# Designing a helical minibinder against a TIGR04540 family protein

The target, a TIGR04540 family protein from Eubacteriales, or possibly one domain of it: MNILKNPTTVKSLAAQIIKACDSYIGLKMPEKQLKELITYYASQHGEKLFSHNGLNPTIQNRIGKKRSELVNIMLLGFQTKLWG

The starting minibinder, 63 residues long: MSKEERKELEAELREVRADLKENTKEAKEYEKKYGATEEKREEFKFLDKDYKLGIEELKRRLQ

A model of the two together, with the target as the first chain:
């Protein structure tokens, strides 16, 4: 699966997240790899991934509710790691 | 930069330019059909900025 590490737009970031989530759901990507990728996006592309109140609404709308929940689950430990 | 990497970046630049044009068109069509709302105007403005920044970043990578 060819997933861009450094997408240049919010639309492209959403497309990569869809690919990654669908690969995980389809058992083609292990959970550890999905978590590492989502964490990388949060740390390096946070201005695209997040808004004031969590995930960017544009991202949520594009990837859908199920994938948004999965992304949020992958990020549960992210903020604790930064403060820890 | 490899020839393949350059080709991929050039394709992405074409796609983002098309997305910017489509976003402008959608904004006009939305306003004509439903009228302007502050929330919707802000959404199209955000995407316009994001696409323009993406174009500039792709240009930098292609230098």
């Amino acid at each position: 699966m060819n997933i861009l590490k450094n997408p240049t737009t919010v639309k492209s970031l959403a497309a990569q997240i869809i690919k990654a989530c669908d690969s995980y759901i389809g058992l083609k990507m292990p959970e550890k790899q999905l978590k590492e990728l989502i964490t990388y996006y949060a740390s390096q592309h946070g201005e695209k991934l997040f808004s004031h109140n969590g995930l960017n609404p544009t991202i949520q709308n594009r990837i859908g509710k199920k994938r948004s929940e999965l992304v949020n689950i992958m990020l549960l430990g992210f903020q604790t790691k930064l403060w820890g | 930069m490899s020839k393949e990497e350059r080709k991929e970046l050039e394709a992405e630049l074409r796609e983002v330019r098309a997305d910017l044009k489509e976003n402008t068109k959608e904004a006009k069509e939305y306003e004509k059909k439903y009228g302007a709302t502050e929330e919707k105007r802000e959404e199209f403005k955000f995407l316009d900025k994001d696409y323009k920044l993406g174009i500039e970043e792709l240009k930098r990578r292609l230098q």

Let's begin with the site, which centered on a short stretch of the target where a loop carrying Asn6, Thr8 and Thr9 led into a helix carrying Val10 and Lys11. Every structure and every verdict on binding here came from prediction, and none was measured.

The binder met this stretch with two helices. From the first, Glu12 hydrogen-bonded to the target's Thr8, Val16 rested against the target's Thr9, and Asp19 formed a salt bridge with the target's Lys11. The second contributed Phe46, Asp50, Tyr51, Leu58 and Arg61. Each mutant was made from the best design up to that point, which I'll call the parent sequence. All mutations were in the binder, and whenever a residue belongs to the target, I'll say so.

## The first helix, away from the site

We start with Ala11→Arg and Glu31→Asp, at positions that had no lasting contact with the target. The pair was favored by the calculation and became part of the parent sequence. Neither new side chain engaged the target, although the target's Thr8 lost its hydrogen bond with Glu12 and gained packing from Glu57. The benefit may have been indirect, and we can't assign it to either mutation.

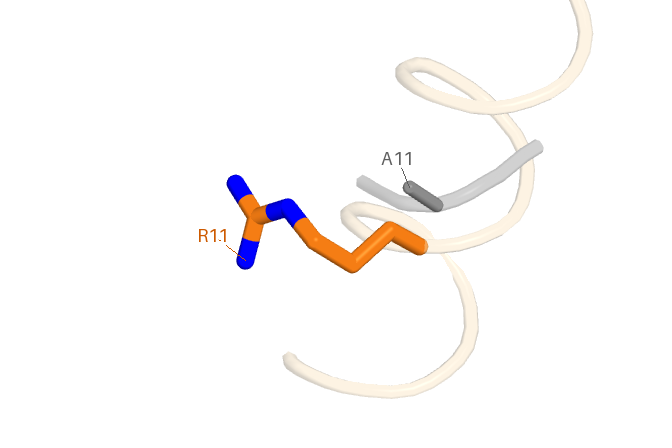
The binder's Ala11→Arg, with the old side chain in gray and the new in orange; target residues, blue in other close-ups, are too distant to appear. Here and below, any dashes link polar atoms that lie close in one sampled model; the discussion ignores those that don't recur across predictions.

## The second helix and the target's loop

Leu47→Ile changed a residue that only grazed the target's Thr58. The calculation strongly disfavored it, and the binder could no longer be placed with confidence. So faint a contact hardly explains that. Perhaps isoleucine, which branches close to the backbone, suited the helix or its packing less well.

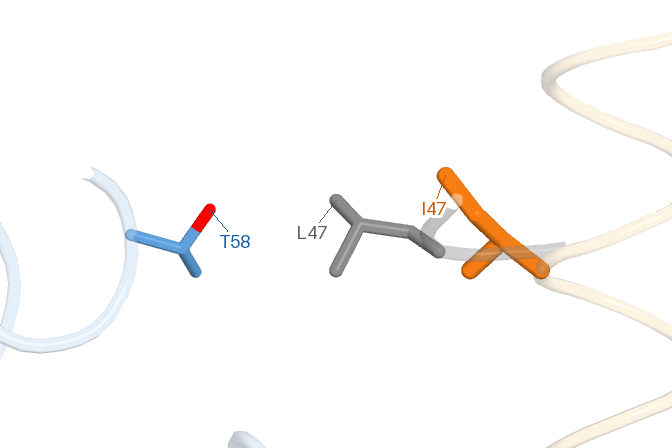
The binder's Leu47→Ile beside the target's Thr58.

The next mutant combined Leu58→Ser with Arg61→Tyr. Leu58 had rested on the target's Thr8, while Arg61 had hydrogen-bonded to the backbone of the target's Asn6. This combination was heavily disfavored, and no reliable complex emerged. Serine offers little nonpolar surface and tyrosine lacks arginine's flexible, charged tip, so either could have been responsible.

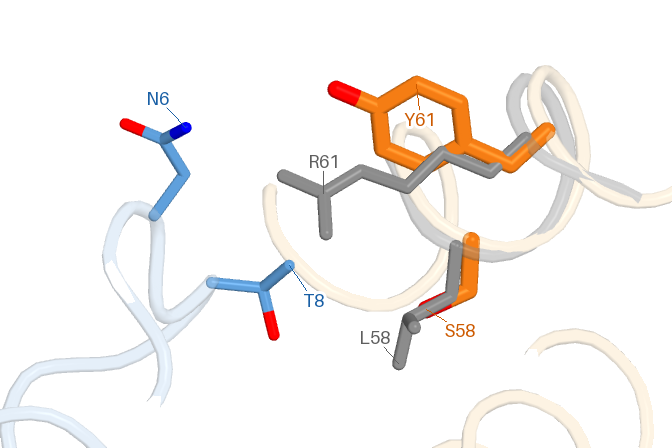
The binder's Leu58→Ser and Arg61→Tyr, overlaid on the parent's pose, with the target's Asn6 and Thr8.

What about Arg61→Glu alone, at the position that reached the backbone of the target's Asn6? It was disfavored by a wide margin, with the binding mode left uncertain. Arginine can donate a hydrogen bond to a backbone carbonyl and glutamate cannot, which plausibly contributed.

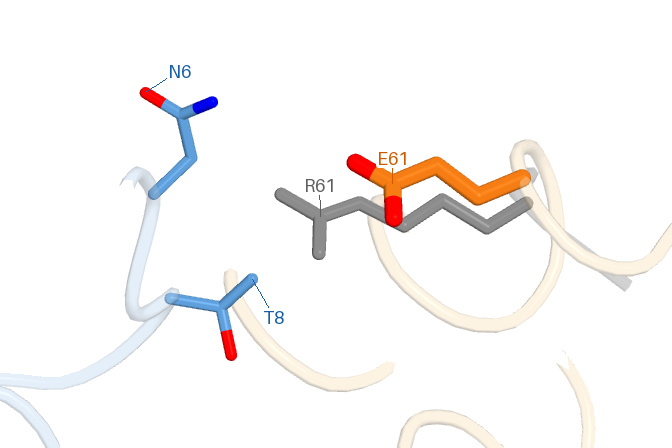
The binder's Arg61→Glu near the target's Asn6 and Thr8.

Then came Lys28→Asp with Gly54→Lys. Lys28, on the first helix, had no steady partner on the target, and Gly54 lightly brushed the target's Thr8 and Thr9. The calculation sharply disfavored this mutant and found no convincing placement for it. Glycine may have left room for the target's loop that lysine would fill, though this pair alone couldn't establish that.

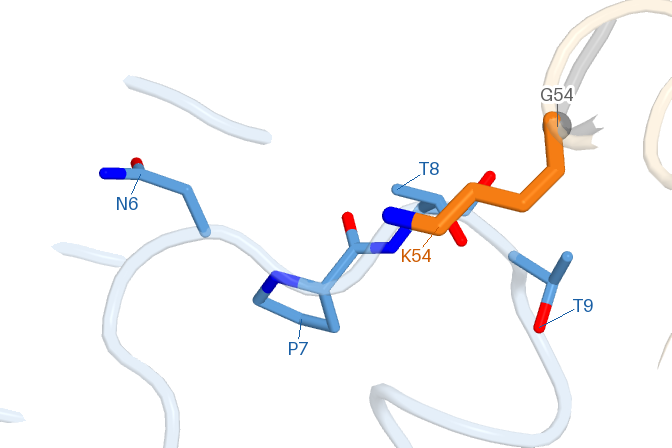
The binder's Gly54→Lys, superimposed on the parent's pose, with the target's Asn6, Pro7, Thr8 and Thr9.

Arg61→Pro put a small ring in place of the side chain bonded to the target's Asn6 backbone. The result was strongly disfavored, with no dependable model of the complex. Proline cannot donate that hydrogen bond, and it may also have distorted the end of the helix.

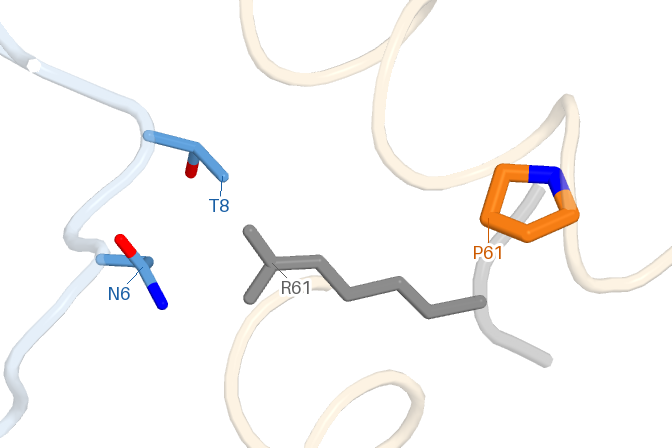
The binder's Arg61→Pro with the target's Asn6 and Thr8.

## Around the target's Thr8, Thr9 and Val10

Tyr51→Asp and Glu57→Thr replaced residues that lay against the target's Thr9 and Thr8, respectively. The calculation disfavored this mutant. Asp51 only skimmed the target's Thr9, Thr57 made no lasting contact, and the binder shifted.

In the new arrangement, the target's Lys11 gained a hydrogen bond with Asn23 and a salt bridge with Glu26, and the target's Arg62 paired with Glu43. But Asp19, Asp50 and Leu58 lost their packing against the target's Lys11, Thr9 and Thr8, respectively. Apparently the added polar contacts did not make up for the original fit.

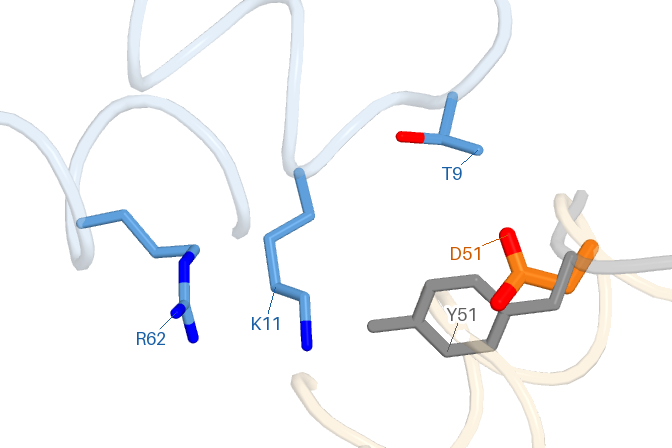
The binder's Tyr51→Asp with the target's Thr9, Lys11 and Arg62.

Now consider Asp50→Ser. The aspartate sat against the target's Thr9 and Val10, hydrogen-bonded to that valine's backbone, and formed a salt bridge with the target's Lys48. Serine was heavily disfavored, and the prediction gave no trustworthy pose. A carboxylate is a good partner for an exposed backbone amide near the start of a helix, and a shorter, neutral side chain probably couldn't fill that role.

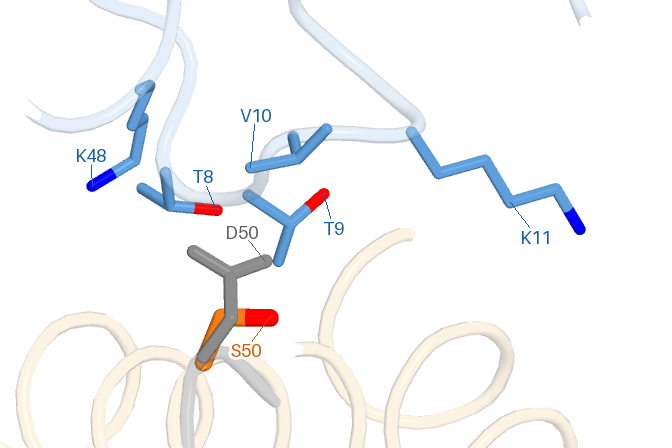
The binder's Asp50→Ser, placed on the parent's pose, among the target's Thr8, Thr9, Val10, Lys11 and Lys48.

Phe46→Tyr added a hydroxyl to a ring that leaned on the target's Val10. This was strongly favored by the calculation, and Tyr46 joined the parent sequence. The tyrosine hydrogen-bonded to the target's Asn56. Elsewhere, Glu8 and Glu12 settled against the target's Leu4, while Asp50 gave up its salt bridge to the target's Lys48. The likely advantage was that tyrosine kept the aromatic bulk while reaching a polar partner that phenylalanine couldn't use.

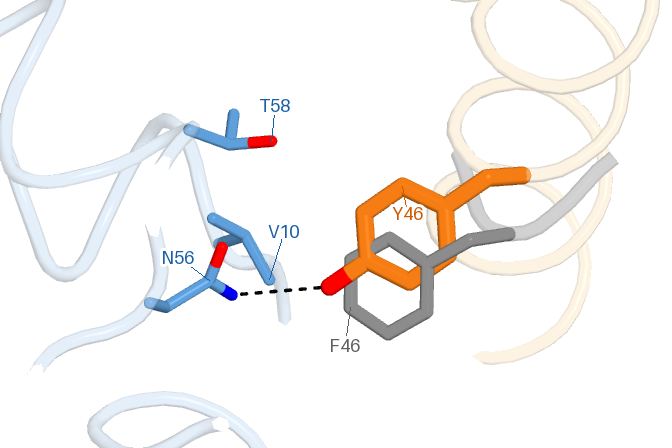
The binder's Phe46→Tyr with the target's Val10, Asn56 and Thr58.

From that parent came Tyr46→Arg with Leu58→Phe, changing the residues that bonded to the target's Asn56 and rested on its Thr8. The calculation disfavored the pair by a large margin and could not dock it confidently. Arginine may have been a poor substitute for a rigid ring, or phenylalanine too bulky beside the loop, but the two effects weren't separated.

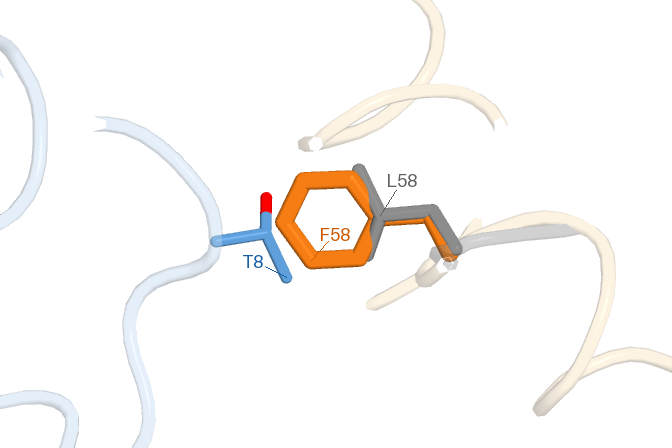
The binder's Leu58→Phe, overlaid on the parent's pose, next to the target's Thr8.

## The rim of the interface and the surface beyond

Arg61→Lys kept the positive charge on the residue that hydrogen-bonded to the target's Asn6 backbone. It was strongly disfavored. Lys61 held no steady contact, Glu8 and Glu12 came away from the target's Leu4, and Glu57 left the target's Thr8. Taken with tyrosine, glutamate and proline, this suggested that the position needed arginine's reach and hydrogen-bonding geometry, and that charge alone was not enough.

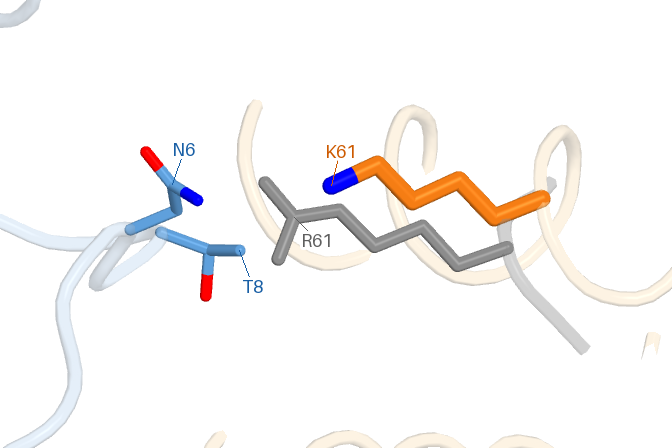
The binder's Arg61→Lys near the target's Asn6 and Thr8.

Next, Lys28→Asp appeared by itself, reversing a charge that had no regular contact with the target. The calculation was essentially indifferent, so the parent sequence kept its lysine. Asp28 found no target partner either. That pointed to Gly54→Lys as the likelier problem in the earlier pair, although the parent had changed in between.

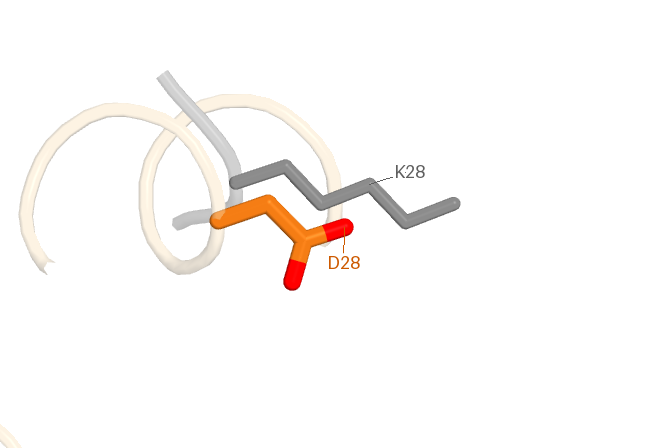
The binder's Lys28→Asp, with no target residue near enough to show.

Leu53→Lys put a charge on the second helix, where the leucine had made no stable contact with the target. This mutant was neither favored nor disfavored to any real degree, and it wasn't retained. Lys53 also stayed out of the interface, which presumably explained the tolerance.

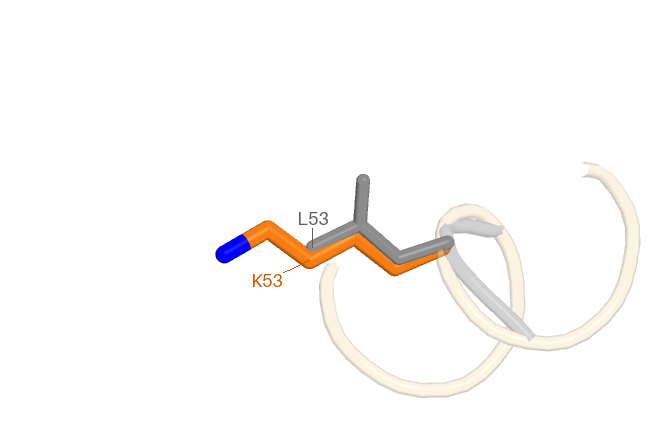
The binder's Leu53→Lys, with no target residue within drawing range.

## The first helix and the target's Thr9 and Lys11

Asp19→Tyr came together with Glu57→Ser. Asp19 had lain alongside the target's Lys11 in a salt bridge, and Glu57 had packed against the target's Thr8. The calculation heavily disfavored the mutant, leaving its position on the target unresolved. Losing the charge pair was a plausible cause, but so was shortening the side chain at position 57.

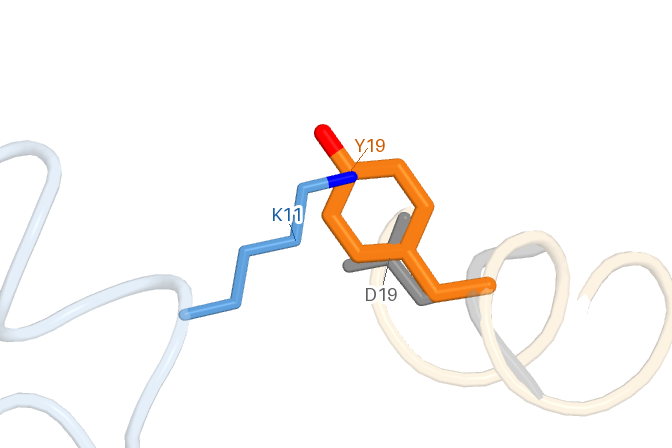
The binder's Asp19→Tyr, superimposed on the parent's pose, beside the target's Lys11.

Val16→Met and Tyr51→Arg changed one residue on each helix, both of which had pressed against the target's Thr9. Together they were strongly disfavored, and no credible arrangement was predicted. Longer, more flexible side chains may have fitted poorly around that threonine, and arginine would have brought positive charge toward the target's Lys11 and Arg62.

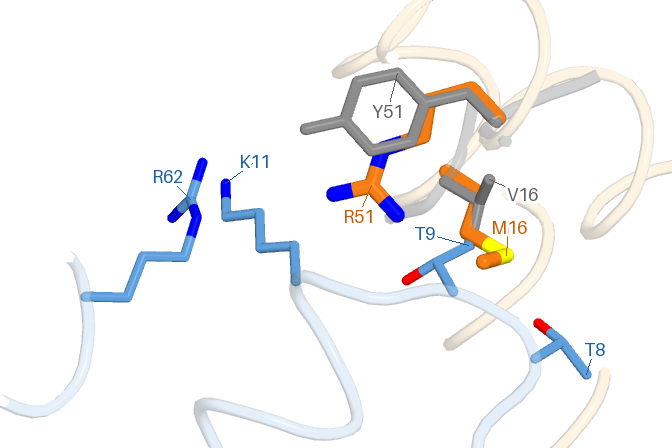
The binder's Val16→Met and Tyr51→Arg, placed on the parent's pose, with the target's Thr8, Thr9, Lys11 and Arg62.

Farther along the first helix, Asn23→His replaced a residue with no persistent target contact in the parent. The calculation favored histidine, and it was carried into the parent sequence. His23 made no steady contact either, so the contacts don't explain this gain.

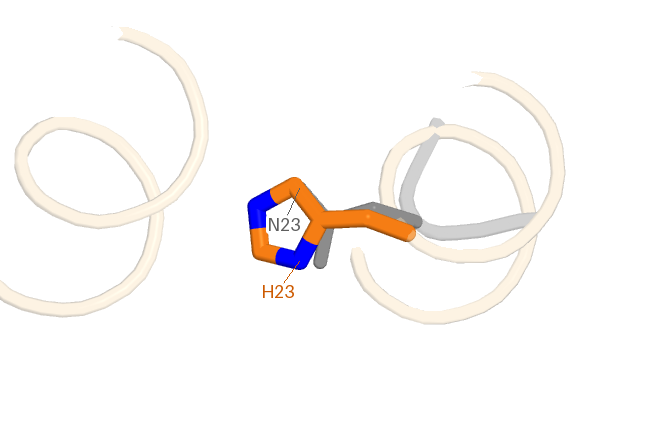
The binder's Asn23→His, with no target residue close enough to appear.

## Beside the target's Asn6 and Thr8

Glu57→Ala was paired with Arg61→Lys, at the residues that rested on the target's Thr8 and bonded to its Asn6 backbone. This mutant was sharply disfavored. Neither new side chain kept a lasting hold on the target, and Glu12 lost the target's Leu4. Lysine at position 61 had already been very costly by itself, so we can't tell what the alanine contributed.

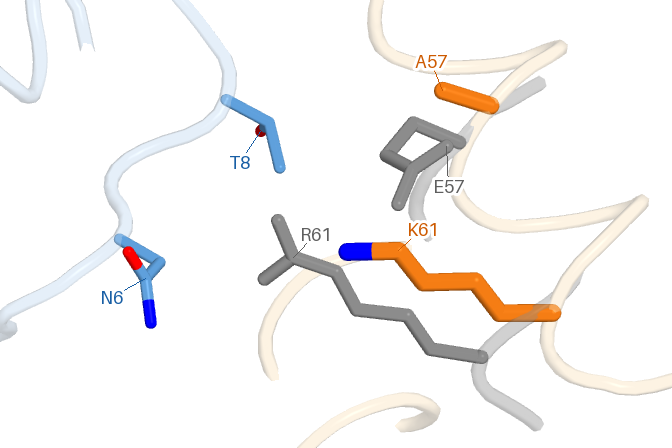
The binder's Glu57→Ala and Arg61→Lys with the target's Asn6 and Thr8.

## The interface as a whole

The best design overall carried Ala11→Arg, Asn23→His, Glu31→Asp and Phe46→Tyr. It was strongly favored by the calculation over the starting design, and its interface was predicted with confidence.

Its sequence: MSKEERKELERELREVRADLKEHTKEAKEYDKKYGATEEKREEFKYLDKDYKLGIEELKRRLQ

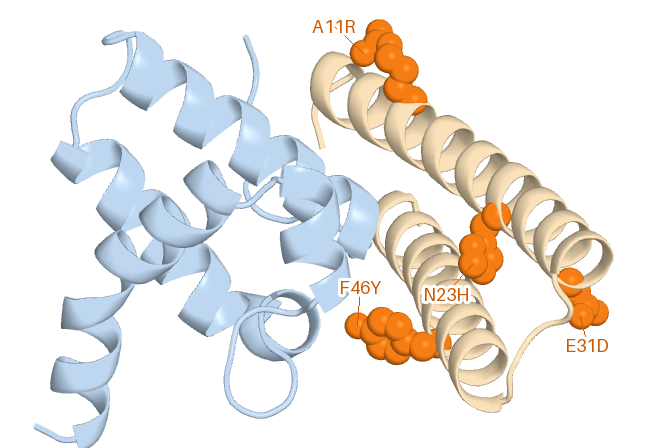
The final complex, with the target in pale blue, the binder in pale orange, and the side chains that differ from the start as orange spheres.

So what did this target want? On the binder's second helix, the predictions favored a particular set of hydrogen-bonding side chains. Tyrosine at 46 reached the target's Asn56 and, in the final model, also lay against its Val10. Aspartate at 50 bonded to the backbone of the target's Val10, and arginine at 61 to the backbone of its Asn6.

Around those, the favored designs kept a close fit to the target's loop, with Val16 and Tyr51 against the target's Thr9, and Glu57 and Leu58 against the target's Thr8. Acidic Asp19 paired with the target's Lys11, and Gly54 probably left room for the loop. These positions were only changed in pairs, so their individual needs remained less certain. Glu12, which was never mutated, ended up against the target's Leu4.

The predictions disfavored every replacement tried for Arg61, even lysine, as well as serine at 50, isoleucine at 47, and the paired changes that shrank or enlarged side chains around the target's Thr8 and Thr9. Positions 28 and 53 tolerated a change of charge, and some gains came from outside the interface without a clear cause. For better predicted binding, the lesson was to preserve the backbone hydrogen bonds and the fit around the loop, and to give the ring at position 46 a hydroxyl that could reach the target's Asn56.